# Mutating a nanobody against a Thermofilum OB domain

The surface this nanobody covered on its target, an OB domain-containing protein from Thermofilum, was a stretch of strand and its neighbouring loops, where glutamates sat among hydrophobic side chains. All structures and binding effects here were computed, not measured, and may be mistaken.

Target sequence: MVEYVVDAFLKVKPEEVSPENILAEGPNYYLAIEWKGVILKARKLCVVGFVGEIRVRGRFTDVLVKSGEPYVTVRIWEERSRILEQTRVAEGAPVKVMGVLRVFRENPYITPVILRKVDSRYLEYFHRRMVEERDSIASYVRKLSGE

Starting nanobody: QVQLVESGGGLVQAGDSLRLSCAASGRTNNRHQMGWFRQALGKEREFVAVINWSGSSTYYTDSVKGRFTISRDNAKNTVYLQMNSLKPEDTAVYYCARPWLLYSELVTGEELYAYWGQGTQVTVSS

Numbering runs sequentially along each chain, without an antibody scheme. The binder's CDR3 lay along the target's strand, with Leu102 and Ser104 forming backbone hydrogen bonds to target Ile22 and Ala24. In CDR1, Arg31 bonded to the backbone of target Ala32, and His32 rested against target Glu20.

Every mutation was made in the binder and compared with the parent sequence, the best design up to that point.

## p.Leu101Thr + p.Tyr103Arg

In CDR3, Leu101 nestled among target Pro19, Ile22, Tyr29 and Glu106, while Tyr103 leaned on target Ala24. Substituting threonine and arginine gave a far poorer predicted binder, with no reliable bound structure. Small, polar threonine may have covered that largely hydrophobic patch badly, though arginine could share the blame.

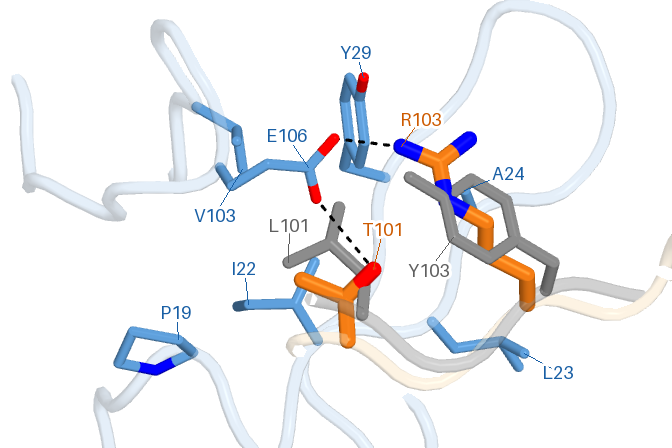
p.Leu101Thr + p.Tyr103Arg near target Pro19, Ile22, Ala24 and Tyr29, with old side chains in gray, new ones in orange and target residues in blue. These views use one predicted model apiece and draw its polar contacts as dashes; only those that persist from model to model count as bonds in the text.

## p.Leu101Ile + p.Leu102Val

Leu101 was changed along with Leu102, which lay against target Asn21, Ile22 and Leu23. Predicted affinity was much lower, and the model could not place the binder with confidence. Both replacements branch next to the backbone, so together they may have disturbed the loop's fit, but neither was isolated.

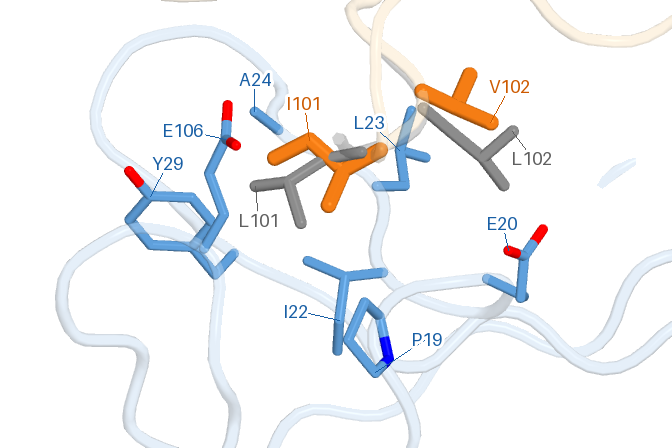
p.Leu101Ile + p.Leu102Val beside target Ile22, Leu23 and Tyr29.

## p.Leu101Gly + p.Ser104Asp

Glycine replaced Leu101 on the hydrophobic patch, and aspartate replaced Ser104, which touched target Glu25. This design came out far behind in the prediction, without a dependable pose. Either mutation could explain it: glycine has no side chain to pack, and aspartate would face another negative charge.

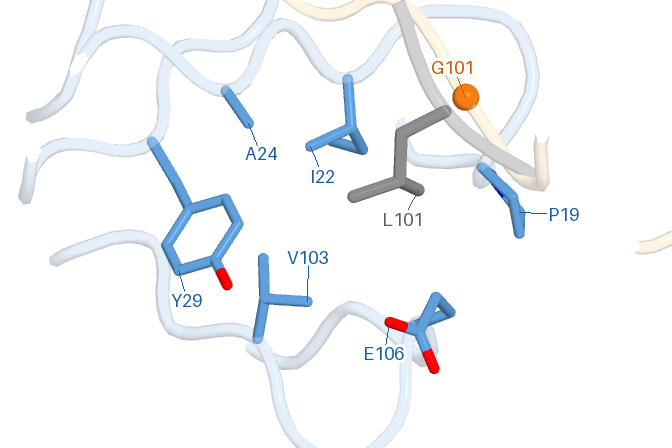
p.Leu101Gly overlaid on the parent's pose, near target Pro19, Ile22 and Tyr29.

## p.Leu102Ile

Leu102, against target Asn21, Ile22 and Leu23, was swapped for its isomer. Predicted affinity hardly moved. Isoleucine kept the backbone bonds and the Leu23 contact but let go of Asn21, suggesting that this last contact mattered little.

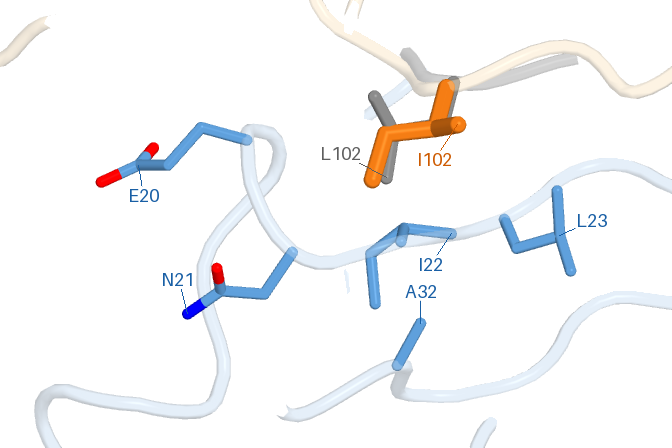
p.Leu102Ile next to target Asn21, Ile22 and Leu23.

## p.Leu102Gln

The same leucine, lying along target residues 21 to 23, became polar glutamine. The result was a better predicted binder and the new parent sequence. Gln102 preserved the strand pairing and Leu23 packing while adding a hydrogen bond to the backbone of target Glu20. Binder Ser104 also gained a bond to the backbone of target Ala24. The gain plausibly came from glutamine's amide, which can bond where leucine and isoleucine cannot.

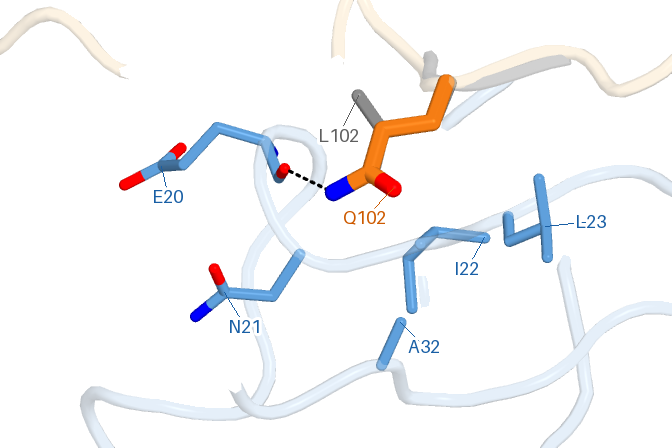
p.Leu102Gln with target Glu20, Ile22 and Leu23.

## p.Gln102Ile + p.Tyr103Phe

Isoleucine replaced Gln102, which bonded to target Glu20, and Tyr103 on target Ala24 lost its hydroxyl. The pair was expected to reduce affinity. Phe103 still covered Ala24, but the bond from position 102 to Glu20 disappeared, as did Ser104's extra bond. Since isoleucine had earlier matched leucine, giving up glutamine was the likelier cause.

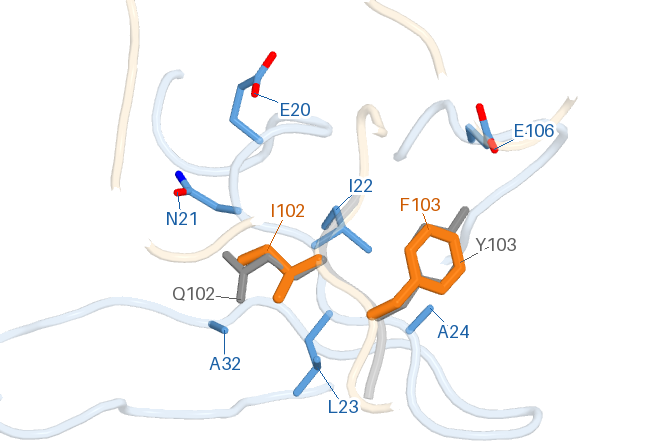
p.Gln102Ile + p.Tyr103Phe around target Glu20, Leu23 and Ala24.

## p.Tyr103Lys + p.Leu112Tyr

Tyr103 sat on target Ala24, whereas Leu112, further along CDR3, only grazed target Glu106. With lysine and tyrosine in their places, the design fell behind in the prediction. Lys103 merely brushed target Leu23, Ala24 and Glu106, and Tyr112 made no lasting contact. Binder Asn29 and Trp100 gained hydrogen bonds while His32 and Ser104 each lost one, leaving no clear single cause.

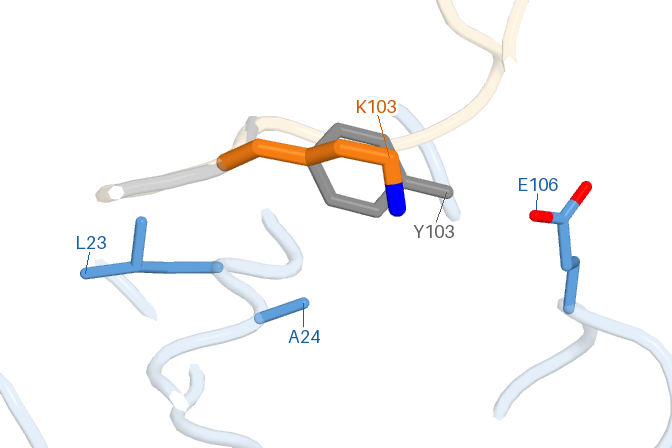
p.Tyr103Lys near target Leu23, Ala24 and Glu106.

## p.Leu101Gly + p.Ser104Trp

Leu101 was again stripped from its hydrophobic patch, now with tryptophan replacing Ser104 beside target Ala24 and Glu25. Predicted affinity dropped steeply, and no convincing complex emerged. Both glycine designs had fared alike, consistent with a need for packing at 101, so tryptophan's own effect remained unknown.

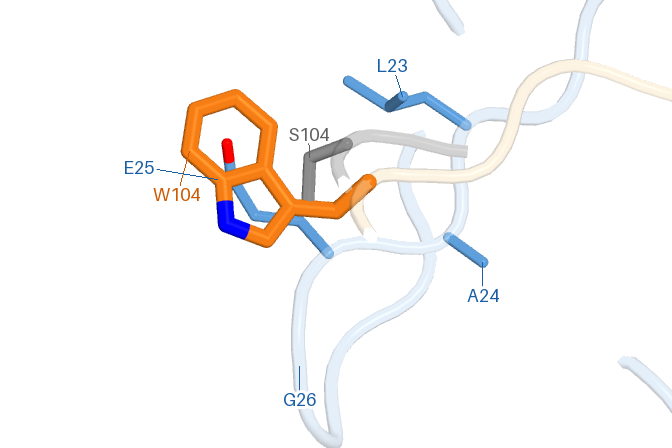
p.Ser104Trp superimposed on the parent's pose, by target Ala24, Glu25 and Gly26.

## p.Ser104Asp + p.Leu112Ile

Ser104, bonded to target Ala24 and touching Glu25, became aspartate, while the peripheral Leu112 became isoleucine. This was a much poorer predicted binder, whose position on the target was uncertain. With Leu101 intact this time, repulsion between Asp104 and target Glu25 was the leading suspect.

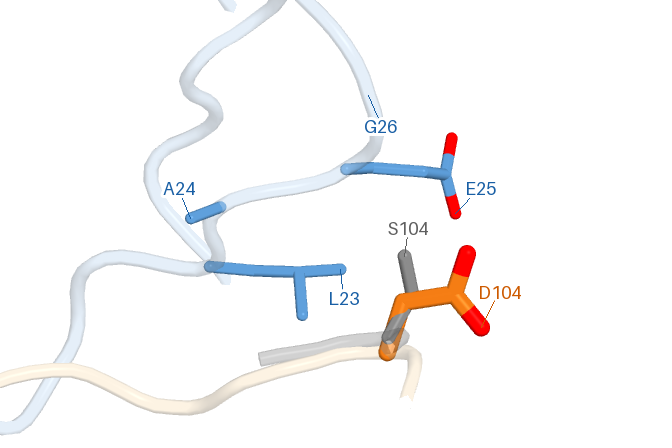
p.Ser104Asp beside target Ala24 and Glu25.

## p.Tyr103Ile + p.Leu112Ile

Isoleucine replaced both Tyr103 on target Ala24 and Leu112 near target Glu106. The prediction was essentially level with the parent sequence. Ile103 only skimmed target Leu23 and Ala24, and Ile112 had no persistent contact. Binder Trp100 gained packing as Leu101 lost some, perhaps balancing out. An aromatic ring at 103 seemed dispensable, and the tolerance of Ile112 strengthened the case against Asp104.

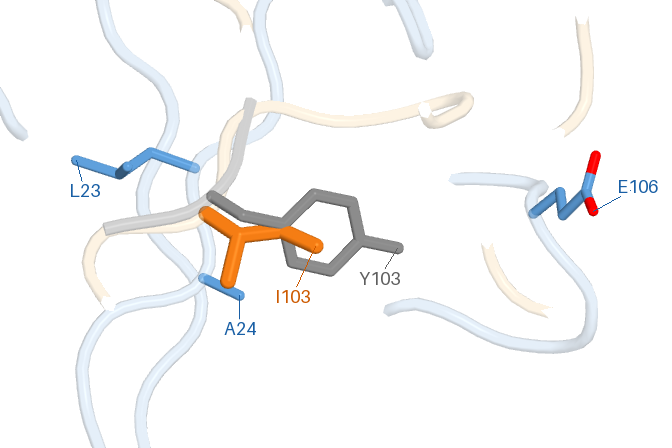
p.Tyr103Ile near target Leu23 and Ala24.

## p.Trp100Phe

Trp100 in CDR3 rested against target Glu106. Shrinking it to phenylalanine left predicted affinity about the same. The smaller ring kept that contact, so tryptophan's extra bulk apparently added little.

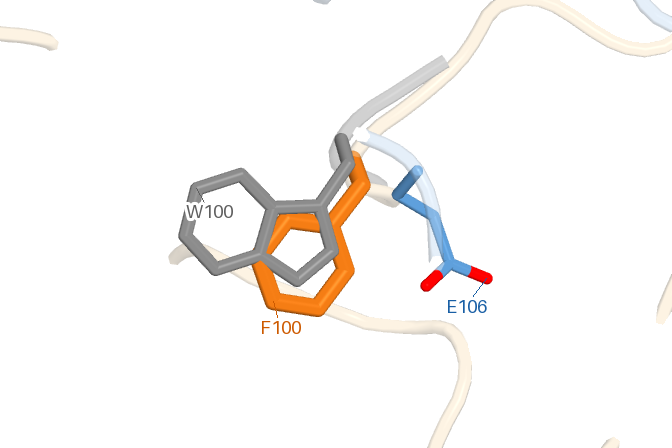
p.Trp100Phe with target Glu106.

## p.Ser104Ala

Alanine removed the hydroxyl through which Ser104 bonded to the backbone of target Ala24. No appreciable change in affinity was predicted. Ala104 retained the main-chain pairing with Ala24 and the contact with target Glu25, implying that the hydroxyl was expendable.

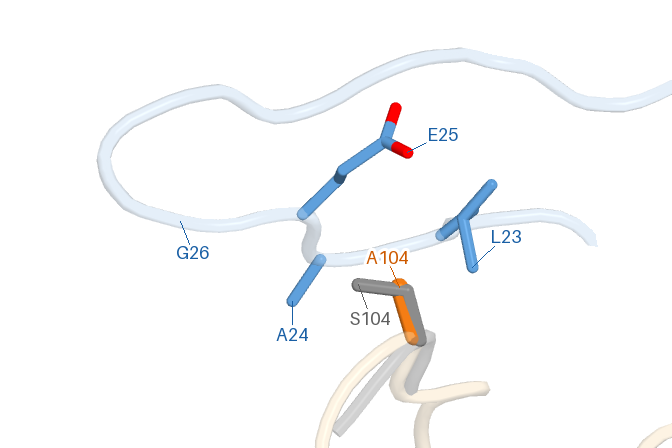
p.Ser104Ala alongside target Ala24 and Glu25.

## p.His32Tyr + p.Ser104Leu

His32 in CDR1 touched target Glu20 and bonded to its backbone, while Ser104 adjoined target Ala24 and Glu25. Tyrosine and leucine there were expected to reduce affinity sharply, and no trustworthy pose was found. Tyrosine may have crowded Glu20, or leucine may have suited its acidic neighbour poorly; the two could not be separated.

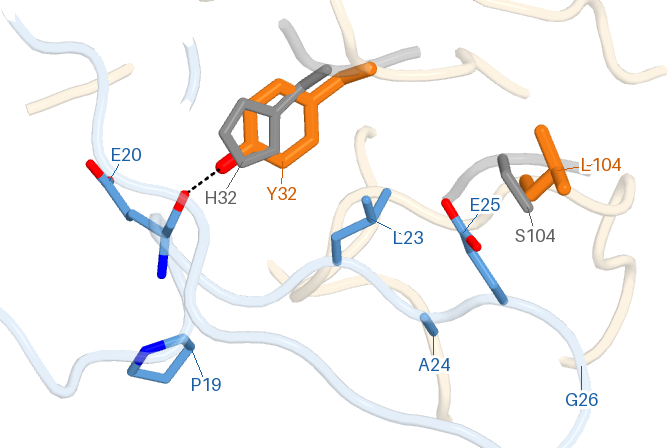
p.His32Tyr + p.Ser104Leu near target Glu20, Ala24 and Glu25.

## p.Arg27Pro + p.Leu112Tyr

Arg27 in CDR1 formed a salt bridge with target Glu20, and Leu112 lay at the fringe by target Glu106. Changing them to proline and tyrosine produced a near tie in the prediction. Neither new residue held a steady contact, but binder Tyr115 picked up a hydrogen bond to Glu20, possibly compensating. The tolerance of Tyr112 also pointed toward Lys103 as the earlier liability.

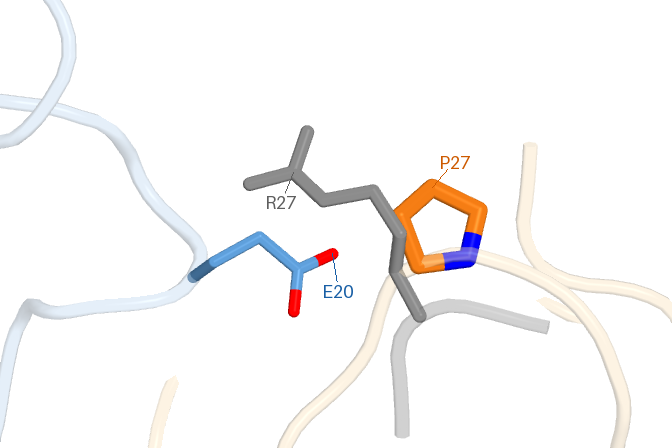
p.Arg27Pro near target Glu20.

## p.Arg27Gly + p.Ser104Arg

Glycine removed Arg27's bridge to target Glu20, and arginine replaced Ser104 next to target Glu25. The design came out ahead in the prediction and became the parent sequence.

Gly27 made no stable contact. Arg104 kept the backbone pairing and formed salt bridges with target Glu3 and Glu25, despite the like charge of target Lys41 nearby. Binder Asn29 and Glu105 gained bonds to the backbone of target Glu20 and Gly26, respectively. A preference for positive charge at 104 would fit both the neutral alanine result and the aspartate losses, although glycine may have contributed.

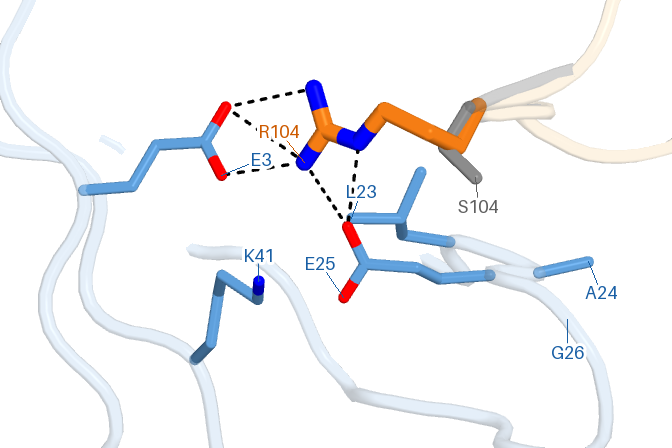
p.Ser104Arg among target Glu3, Glu25 and Lys41.

## p.Trp100Arg + p.Leu101Ile

Trp100, against target Glu106, became arginine, and Leu101 on the hydrophobic patch became isoleucine. Predicted affinity was higher, and both mutations were carried forward.

Arg100 packed against target Pro19 and Glu106 and formed a salt bridge with the latter, which neither aromatic residue could do. Ile101 kept all of leucine's partners, and binder Tyr103 gained a hydrogen bond to Glu106. Charge pairing was a plausible source of the gain, though it was not isolated. Isoleucine evidently could fit at 101, so its earlier setback probably involved Val102 or the different surrounding sequence.

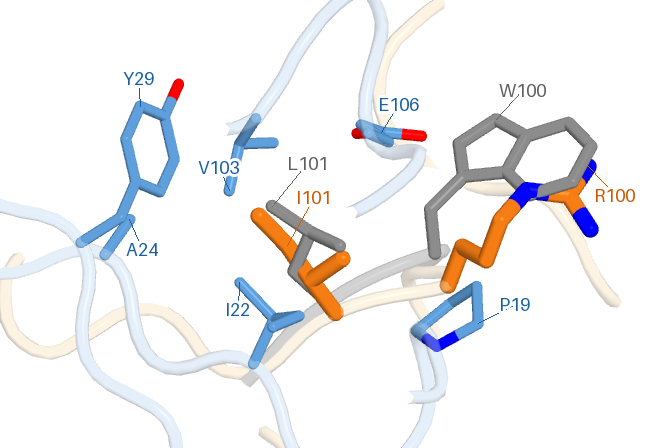
p.Trp100Arg + p.Leu101Ile against target Pro19, Ile22, Tyr29 and Glu106.

## p.Asn29Tyr + p.Arg98Asn

Binder Asn29 in CDR1 hydrogen-bonded to target Asn21 and the Glu20 backbone, while Arg98 in CDR3 formed a salt bridge with Glu20. Tyrosine and asparagine in their places made a far poorer predicted binder. Neither maintained contact with the target. Binder His32 also lost its bond to Glu20, and Arg31 its bridge to target Glu34. The pair seemed to unravel a shared polar network, so the parent sequence stayed.

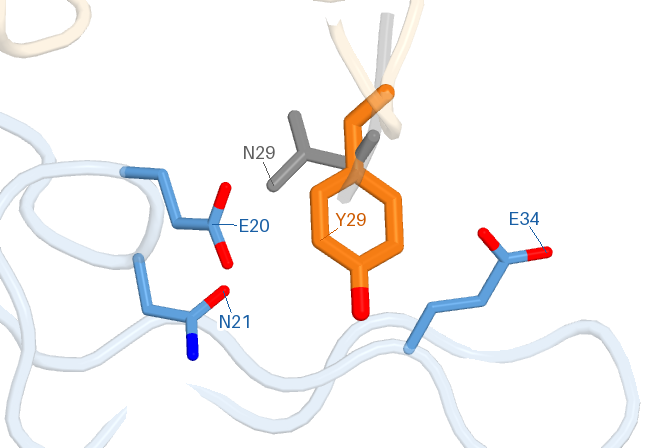
p.Asn29Tyr near target Glu20, Asn21 and Glu34.

## The resulting nanobody

The best design carried p.Arg27Gly + p.Trp100Arg + p.Leu101Ile + p.Leu102Gln + p.Ser104Arg. It was a far better predicted binder than the starting nanobody, with a confidently modelled interface.

Final sequence: QVQLVESGGGLVQAGDSLRLSCAASGGTNNRHQMGWFRQALGKEREFVAVINWSGSSTYYTDSVKGRFTISRDNAKNTVYLQMNSLKPEDTAVYYCARPRIQYRELVTGEELYAYWGQGTQVTVSS

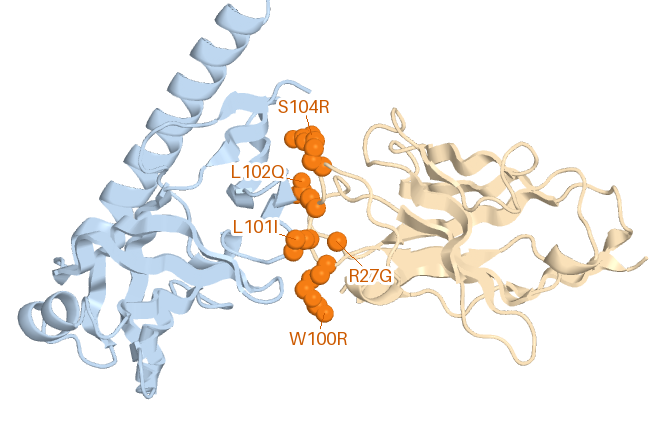
The whole final complex, with the target in pale blue, the binder in pale orange and side chains that differ from the start as orange spheres.

## What this target wants from a binder

The predictions favored a CDR3 that paired its backbone with target Ile22 and Ala24 through positions 102 and 104. Binder position 101 suited leucine or isoleucine, covering target Pro19, Ile22 and Tyr29. At 102, glutamine added a bond to the target's backbone and was the only improvement shown by a lone mutation.

Around that core, the favored designs met the target's glutamates with arginines: Arg100 at Glu106, and Arg104 at Glu3 and Glu25. They also kept binder Thr28, Asn29, His32 and Arg98 gathered around target Glu20, and Arg31 beside target Glu34. Binder positions 27 and 112 appeared permissive, and 103 accepted tyrosine or isoleucine.

The predictions argued against glycine or threonine at 101, aspartate at 104, positive charge at 103, and replacing Asn29 and Arg98 together. The pairings of Ile101 with Val102 and Tyr32 with Leu104 were also disfavored. All these warnings came from paired mutations, so the blame on any single residue remained an inference.